Changing a minibinder against a Gracilibacteria toxin

The target is a protein annotated as a toxin from unclassified Candidatus Gracilibacteria, possibly just one domain of it.

Target sequence: MYIHYNIQKYTMLIEWDEEKNEKLKIERGFSFEQVRDKIINDDIIAIIPNDNYENQEKYILLIDDYPVVCPFVKTDKGVFLKTIFPDRRLKKFIKDI

The site combines an isoleucine-rich strand with a helix near the C-terminus, bordered by charged residues. The 82-residue binder met it with its second and third helices.

Starting binder: RSLEAALLLLELRRMRREIERIAREYLRRVKRERRRRGEGDDDAIEYIRFALSYFQRQGAKARSVEEIERLFRKFLRLLERQ

Predicted starting complex, target first:
């Protein structure tokens, strides 16, 4: 377990690798804390499956109004966030809705 | 009051089933065309997945049967663009 986050109002544990988080902040300007805040506030656009991995899904959300994808795996008590990246296909969908 | 709530729950379930059925049909068709050509239609597949998840989430928040019907019509129109 890399990061354990427990919120009294919210029973889901949202975890990630802190070394990966620091790399994301430096290289892409995104952080798992931003994703966590969106999850907690029910501000997720969509959750879709990842065809390549049976237990992996993807959060679809906006960080600072920019559309990103955050793959995750389910854990016993919540989720483990893998990475964060932008997606041009998501831009098209967001425009259409 | 309880009749209205029961009707809403039934429409939510029916809408979710229809959205999933239609999305699966489109996904199967797109996957067949991609395999036959040997080219990627990954954008269309991902678009359909975005639409499926988004409209199911919106449907769960709907407060009326009319709202569910509007969501369903919008879902169908988005798929026709693909």
């Amino acid at each position: 377990m890399y990061i354990h986050y427990n919120i009294q109002k919210y029973t889901m544990l949202i975890e990630w690798d802190e070394e990966k988080n620091e790399k994301l902040k430096i290289e892409r300007g995104f952080s798992f804390e931003q994703v966590r805040d969106k999850i907690i506030n029910d501000d997720i656009i969509a959750i879709i499956p990842n065809d390549n991995y049976e237990n992996q899904e993807k959060y679809i959300l906006l960080i600072d109004d920019y559309p990103v994808v955050c793959p995750f795996v389910k854990t016993d008590k919540g989720v483990f966030l893998k990475t964060i990246f932008p997606d041009r296909r998501l831009k098209k969908f967001i425009k259409d809705i | 009051r309880s009749l209205e709530a029961a009707l809403l729950l039934l429409e939510l379930r029916r809408m979710r089933r229809e959205i999933e059925r239609i999305a699966r049909e489109y996904l199967r068709r797109v996957k067949r065309e991609r395999r036959r050509r040997g080219e990627g239609d990954d954008d269309a597949i991902e678009y359909i997945r975005f639409a499926l998840s988004y409209f199911q989430r919106q449907g769960a928040k709907a407060r009326s049967v009319e709202e569910i019907e509007r969501l369903f019509r919008k879902f169908l129109r988005l798929l026709e663009r693909q």

All structures and binding outcomes here were computed, and none was measured. Changes always refer to binder residues, and each variant was built on the reference, meaning the best design up to then.

1. Under S53→V, the predicted interface became weaker. In helix 2, S53 had touched target A46 and hydrogen-bonded to the backbone of target I47. Valine has no hydroxyl for that bond and is bulkier, either of which may have hurt, though the variant could not be docked reliably. Serine stayed.

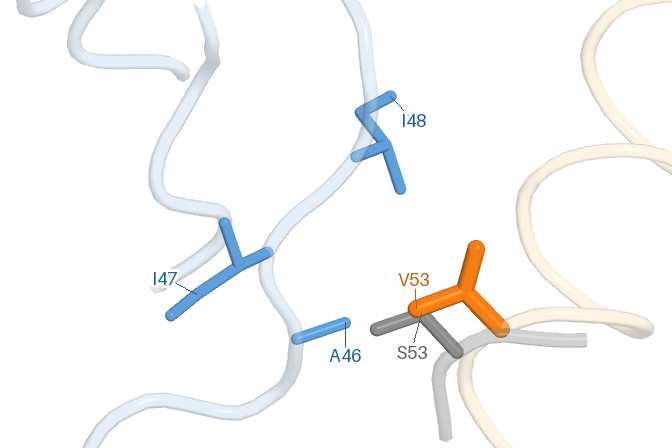
S53→V beside target A46, I47 and I48, with the old side chain gray, the new one orange and target residues blue. Only one of the repeated predictions is pictured each time, with dashes for its possible hydrogen bonds; only those that persist from model to model count as bonds in the text.

2. With E46→K, K74→Q and Q82→E together, the predicted advantage went to the reference by a wide margin. E46 had paired with target K58 and touched R89, K74 had rested on target I97, and Q82 had only grazed target K92. Putting lysine beside two basic residues is a plausible culprit, but no trustworthy pose emerged and the three changes cannot be separated. None was kept.

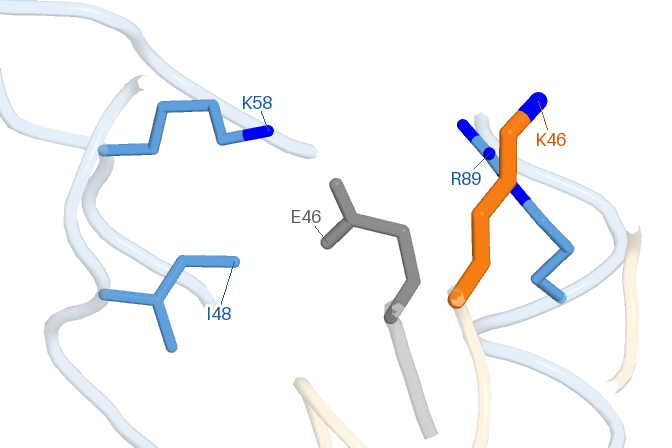
E46→K near target I48, K58 and R89, with the variant laid onto the earlier pose.

3. The Y47→M, L78→S, R81→E variant was predicted to perform worse than the reference and was dropped. All three original residues had met target D96: Y47 by a hydrogen bond, L78 by packing and R81 by a salt bridge. Y47 had also touched target K92 and F93. The new pose was uncertain, but removing both polar partners of D96 and adding an acid nearby probably contributed.

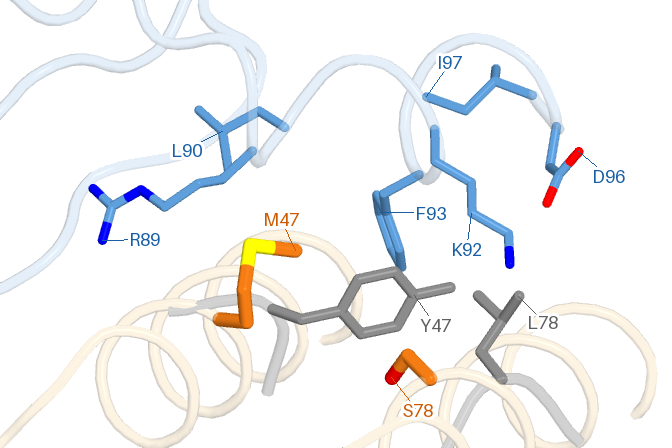
Y47→M and L78→S with target R89, L90, K92, F93, D96 and I97.

4. For R49→Y, predicted affinity was much higher than for the reference. In helix 2, arginine had lain against target I48 and paired with D51. Tyrosine gave up that salt bridge but covered both I48 and P49, suggesting that a broad ring suits this nonpolar patch better than a flexible charged chain. Nearby, binder E46 gained contact with target I48 and a salt bridge to R89, while binder F50 shifted from target I48 and L90 toward I45. This became the reference.

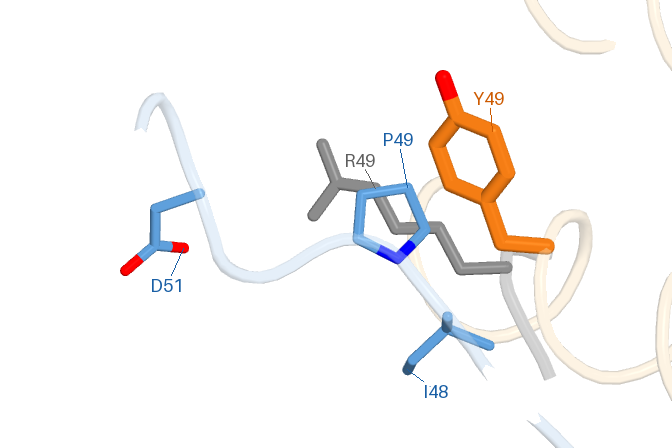
R49→Y beside target I48, P49 and D51.

5. Between the reference and the L12→A, R13→E, Y54→H variant, the better predicted binder was the variant. Positions 12 and 13, in helix 1, had no lasting target contact before or after. Y54 had touched target I45 and I97; histidine kept I97 and hydrogen-bonded to the I45 backbone. Binder K61 also gained a salt bridge to target D42. A smaller polar ring may fit the strand better, although H54 was not tested alone. All three changes were carried forward.

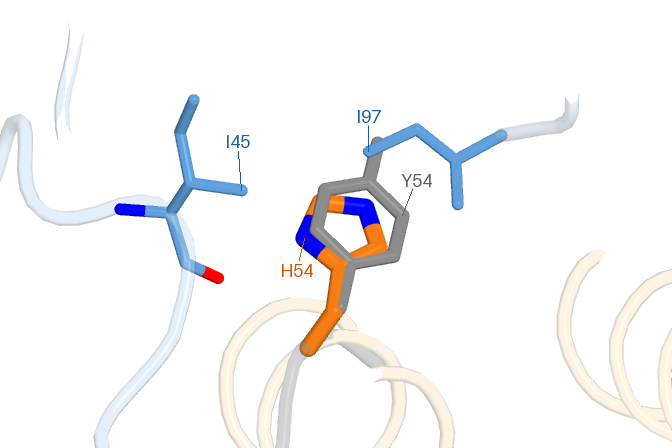
Y54→H with target I45 and I97.

6. Under R1→M, the modelled interface became neither stronger nor weaker. Neither side chain engaged the target from the binder's N-terminus, and the reference stood.

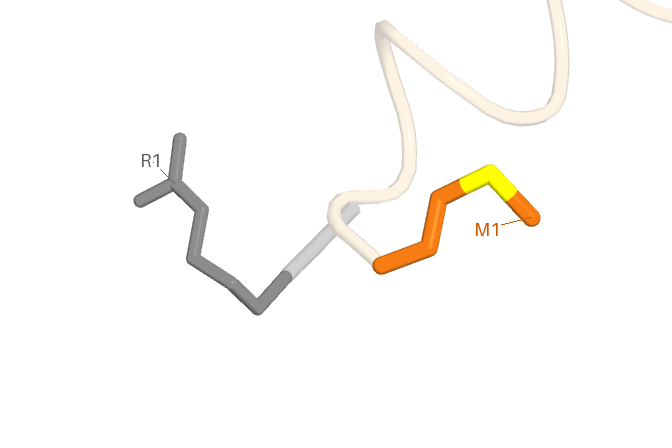
R1→M, with the old binder laid onto the new pose and no target residue close enough to draw.

7. L10→R, G40→D and L76→V together gave a predicted tie with the reference. These positions, in helix 1, a loop and helix 3, made no steady target contact. Binder R81 lost its salt bridge to target D96 amid other small shifts, hinting that this pair was not essential. The changes were not kept.

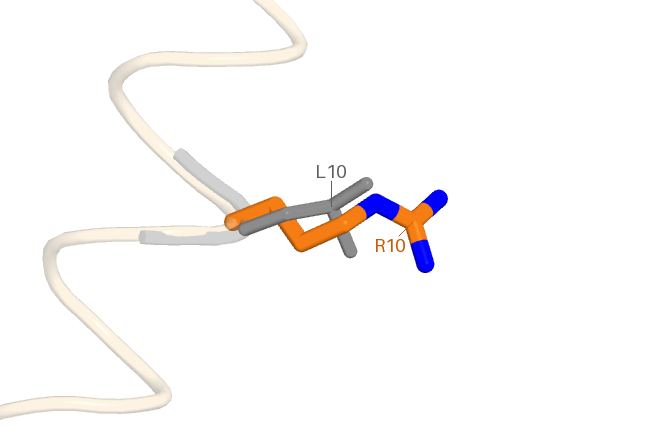
L10→R, with no target residue close enough to draw.

8. The F50→Y, K61→Q, R81→Q variant was predicted to perform far worse than the reference. F50 had sat among target I45, A46, I60, F93, I94 and I97, while K61 and R81 had paired with target D42 and D96. The binder now adopted a different pose: Y50 met target F30, Y66 and P86 and hydrogen-bonded to D64, Q81 touched target E27, and Q61 had no partner. A hydroxyl may be unwelcome in the original greasy pocket, but two salt bridges vanished as well. The variant was discarded.

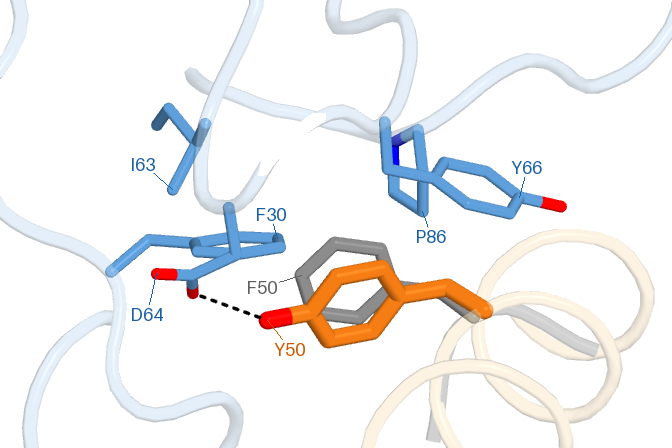
F50→Y near target F30, I63, D64, Y66 and P86, with the old binder laid onto the new pose.

9. For E46→D, Y49→H and L78→H combined, predicted affinity was lower. The shorter D46 kept the salt bridge to target R89, lost the one to K58 and sat near acidic D51. H49 still touched target I48 and P49, and H78 added a hydrogen bond to the target's D96 backbone, but binder Y47 lost its hold on D96. The lost contacts may have outweighed the new bond. The reference stayed.

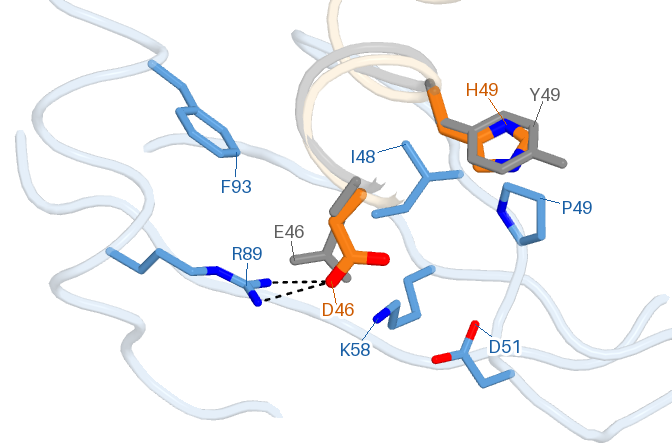
E46→D and Y49→H with target I48, P49, D51, K58, R89 and F93.

10. Of the reference and G59→I, neither was the better predicted binder. Although it lies in helix 2, position 59 made no steady target contact with either residue, so glycine stayed.

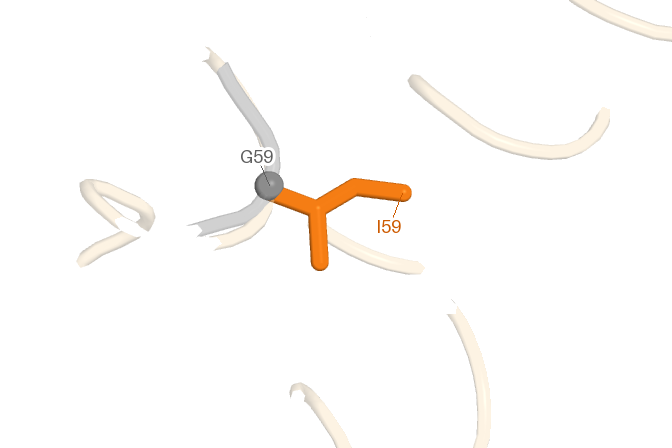
G59→I, with no target residue within drawing range.

11. With Q82→L, predicted interface strength stayed about the same. Neither C-terminal residue held on to the target. Binder L78 slipped off target I97, as in variants 7 and 10, again at no evident cost. The change was not adopted.

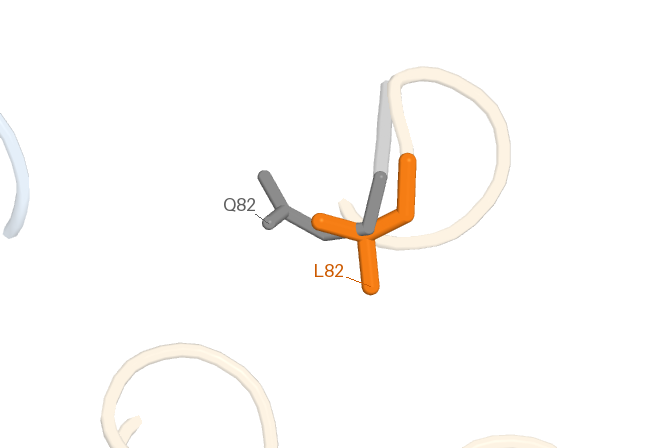
Q82→L, with no target residue near enough to show.

12. E46→Y against the reference gave the predicted advantage to the reference. Tyrosine touched target I48, R89, L90 and F93 and hydrogen-bonded to D87, but sacrificed the salt bridges to K58 and R89. Binder Y47 also lost its packing against target D96. Charge pairing apparently mattered more here than added surface, consistent with the lysine and aspartate variants. Glutamate stayed.

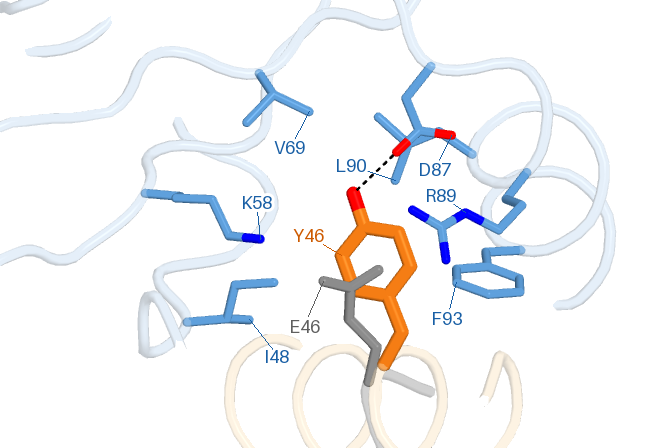
E46→Y among target I48, K58, V69, D87, R89, L90 and F93.

13. The R1→M, E39→I, R63→K variant was predicted to perform on par with the reference. All three positions lay in loops without lasting target contacts, and none of the changes was kept.

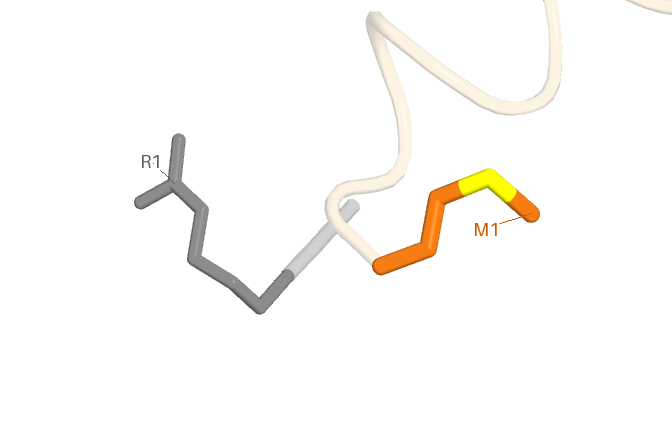
R1→M, with the old binder laid onto the new pose and no target residue nearby to show.

14. For Y49→H, F55→L and L76→V together, predicted affinity was much lower. H49 still reached target I48 and P49, L55 lost the contact F55 had made with target I97, and position 76 stayed off the interface. Binder K61 also lost its hydrogen bond to the target's D42 backbone. Shrinking two aromatic side chains may have loosened the fit, though the contacts only partly explain so large a drop. The reference stood.

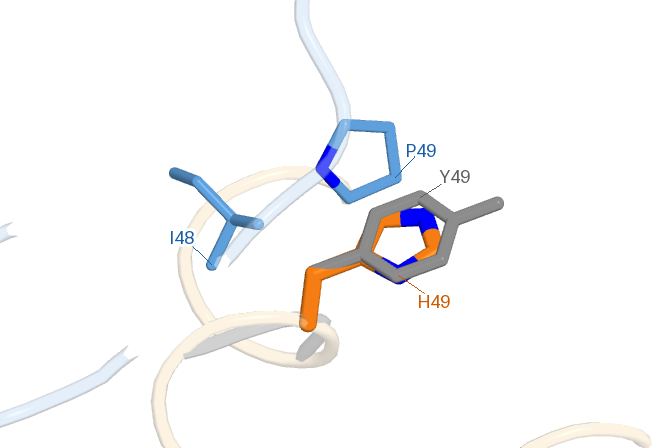
Y49→H beside target I48 and P49.

15. Between the reference and the Y49→L, R57→A, L78→M variant, the reference was by far the better predicted binder and was retained. L49 touched target I48 but missed P49. Alanine erased R57's salt bridge to target D42, along with its packing and backbone hydrogen bond at I44. M78 added contact with target F93, while binder F55 and K61 each lost an interaction. The losses along the strand probably dominated, but their shares are unknown.

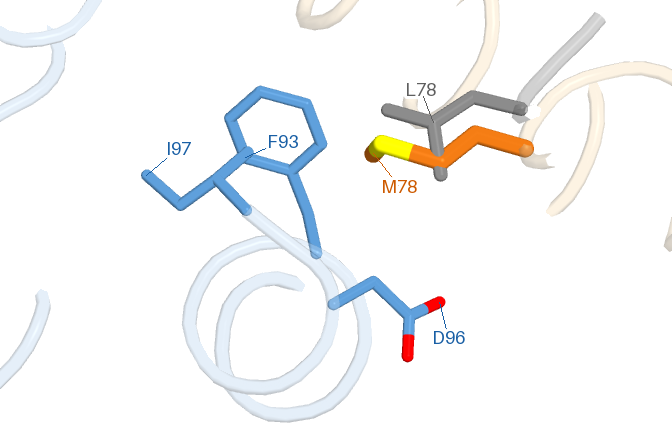
L78→M with target F93, D96 and I97.

16. Under D43→E, the predicted interface was about as strong as before. In helix 2, the longer acid traded a salt bridge with target R89 for contact with F93, apparently an even exchange. Aspartate stayed.

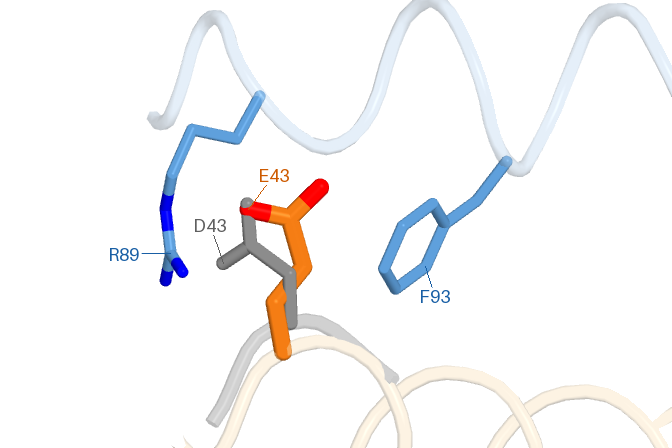
D43→E with target R89 and F93.

17. For Y49→V against the reference, the predicted advantage lay with the reference. Valine touched target I48 but not P49, and binder E46 lost its contact with I48. This lone change suggests that hydrophobicity was not enough without the ring's reach. Tyrosine stayed.

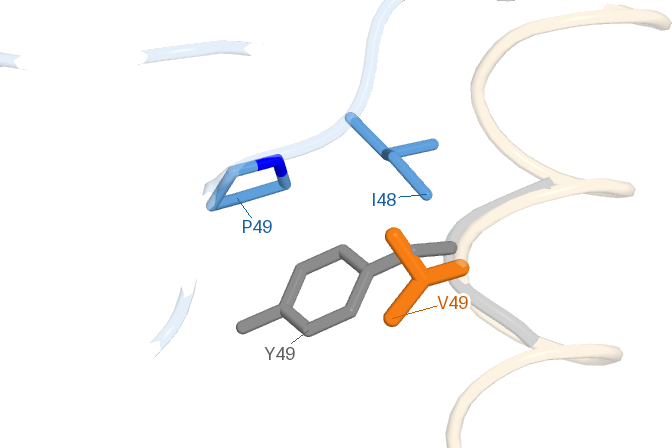
Y49→V beside target I48 and P49.

The best design overall was variant 5, carrying L12→A, R13→E, R49→Y and Y54→H. It was predicted to bind far better than the start, with a confidently modelled interface.

Final binder: RSLEAALLLLEAERMRREIERIAREYLRRVKRERRRRGEGDDDAIEYIYFALSHFQRQGAKARSVEEIERLFRKFLRLLERQ

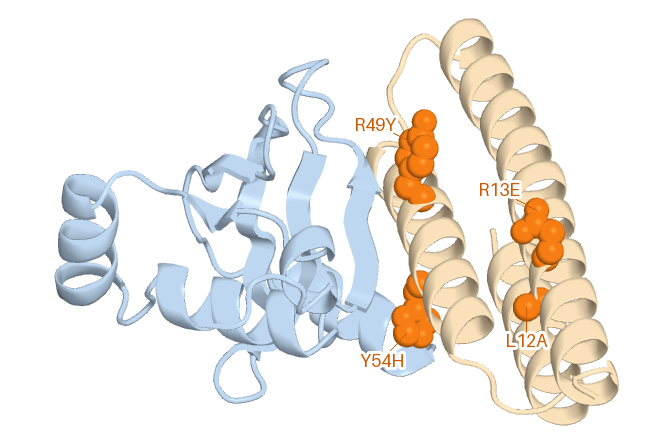
The final complex, with the target pale blue, the binder pale orange and the changed side chains as orange spheres.

The predictions favor a binder whose second helix follows the target's strand with a nonpolar center and polar anchors. The clearest preferences, from single changes, were tyrosine at 49 across target I48 and P49, glutamate at 46 between target K58 and R89, and serine at 53 bonding to the target's I47 backbone.

Evidence from combined changes favors F50 in the hydrophobic pocket, H54 at the target's I45 backbone, F55 against target I97, and basic R57 and K61 near target D42. Binder Y47, L78 and R81 surrounded target D96, with K74 beside target I97, although some helix 3 contacts could lapse without predicted cost.

The predictions argue against smaller side chains at 49, valine at 53, giving up the salt bridges at 46, and stripping several polar anchors at once. Variants that changed only positions away from the interface brought no predicted gain.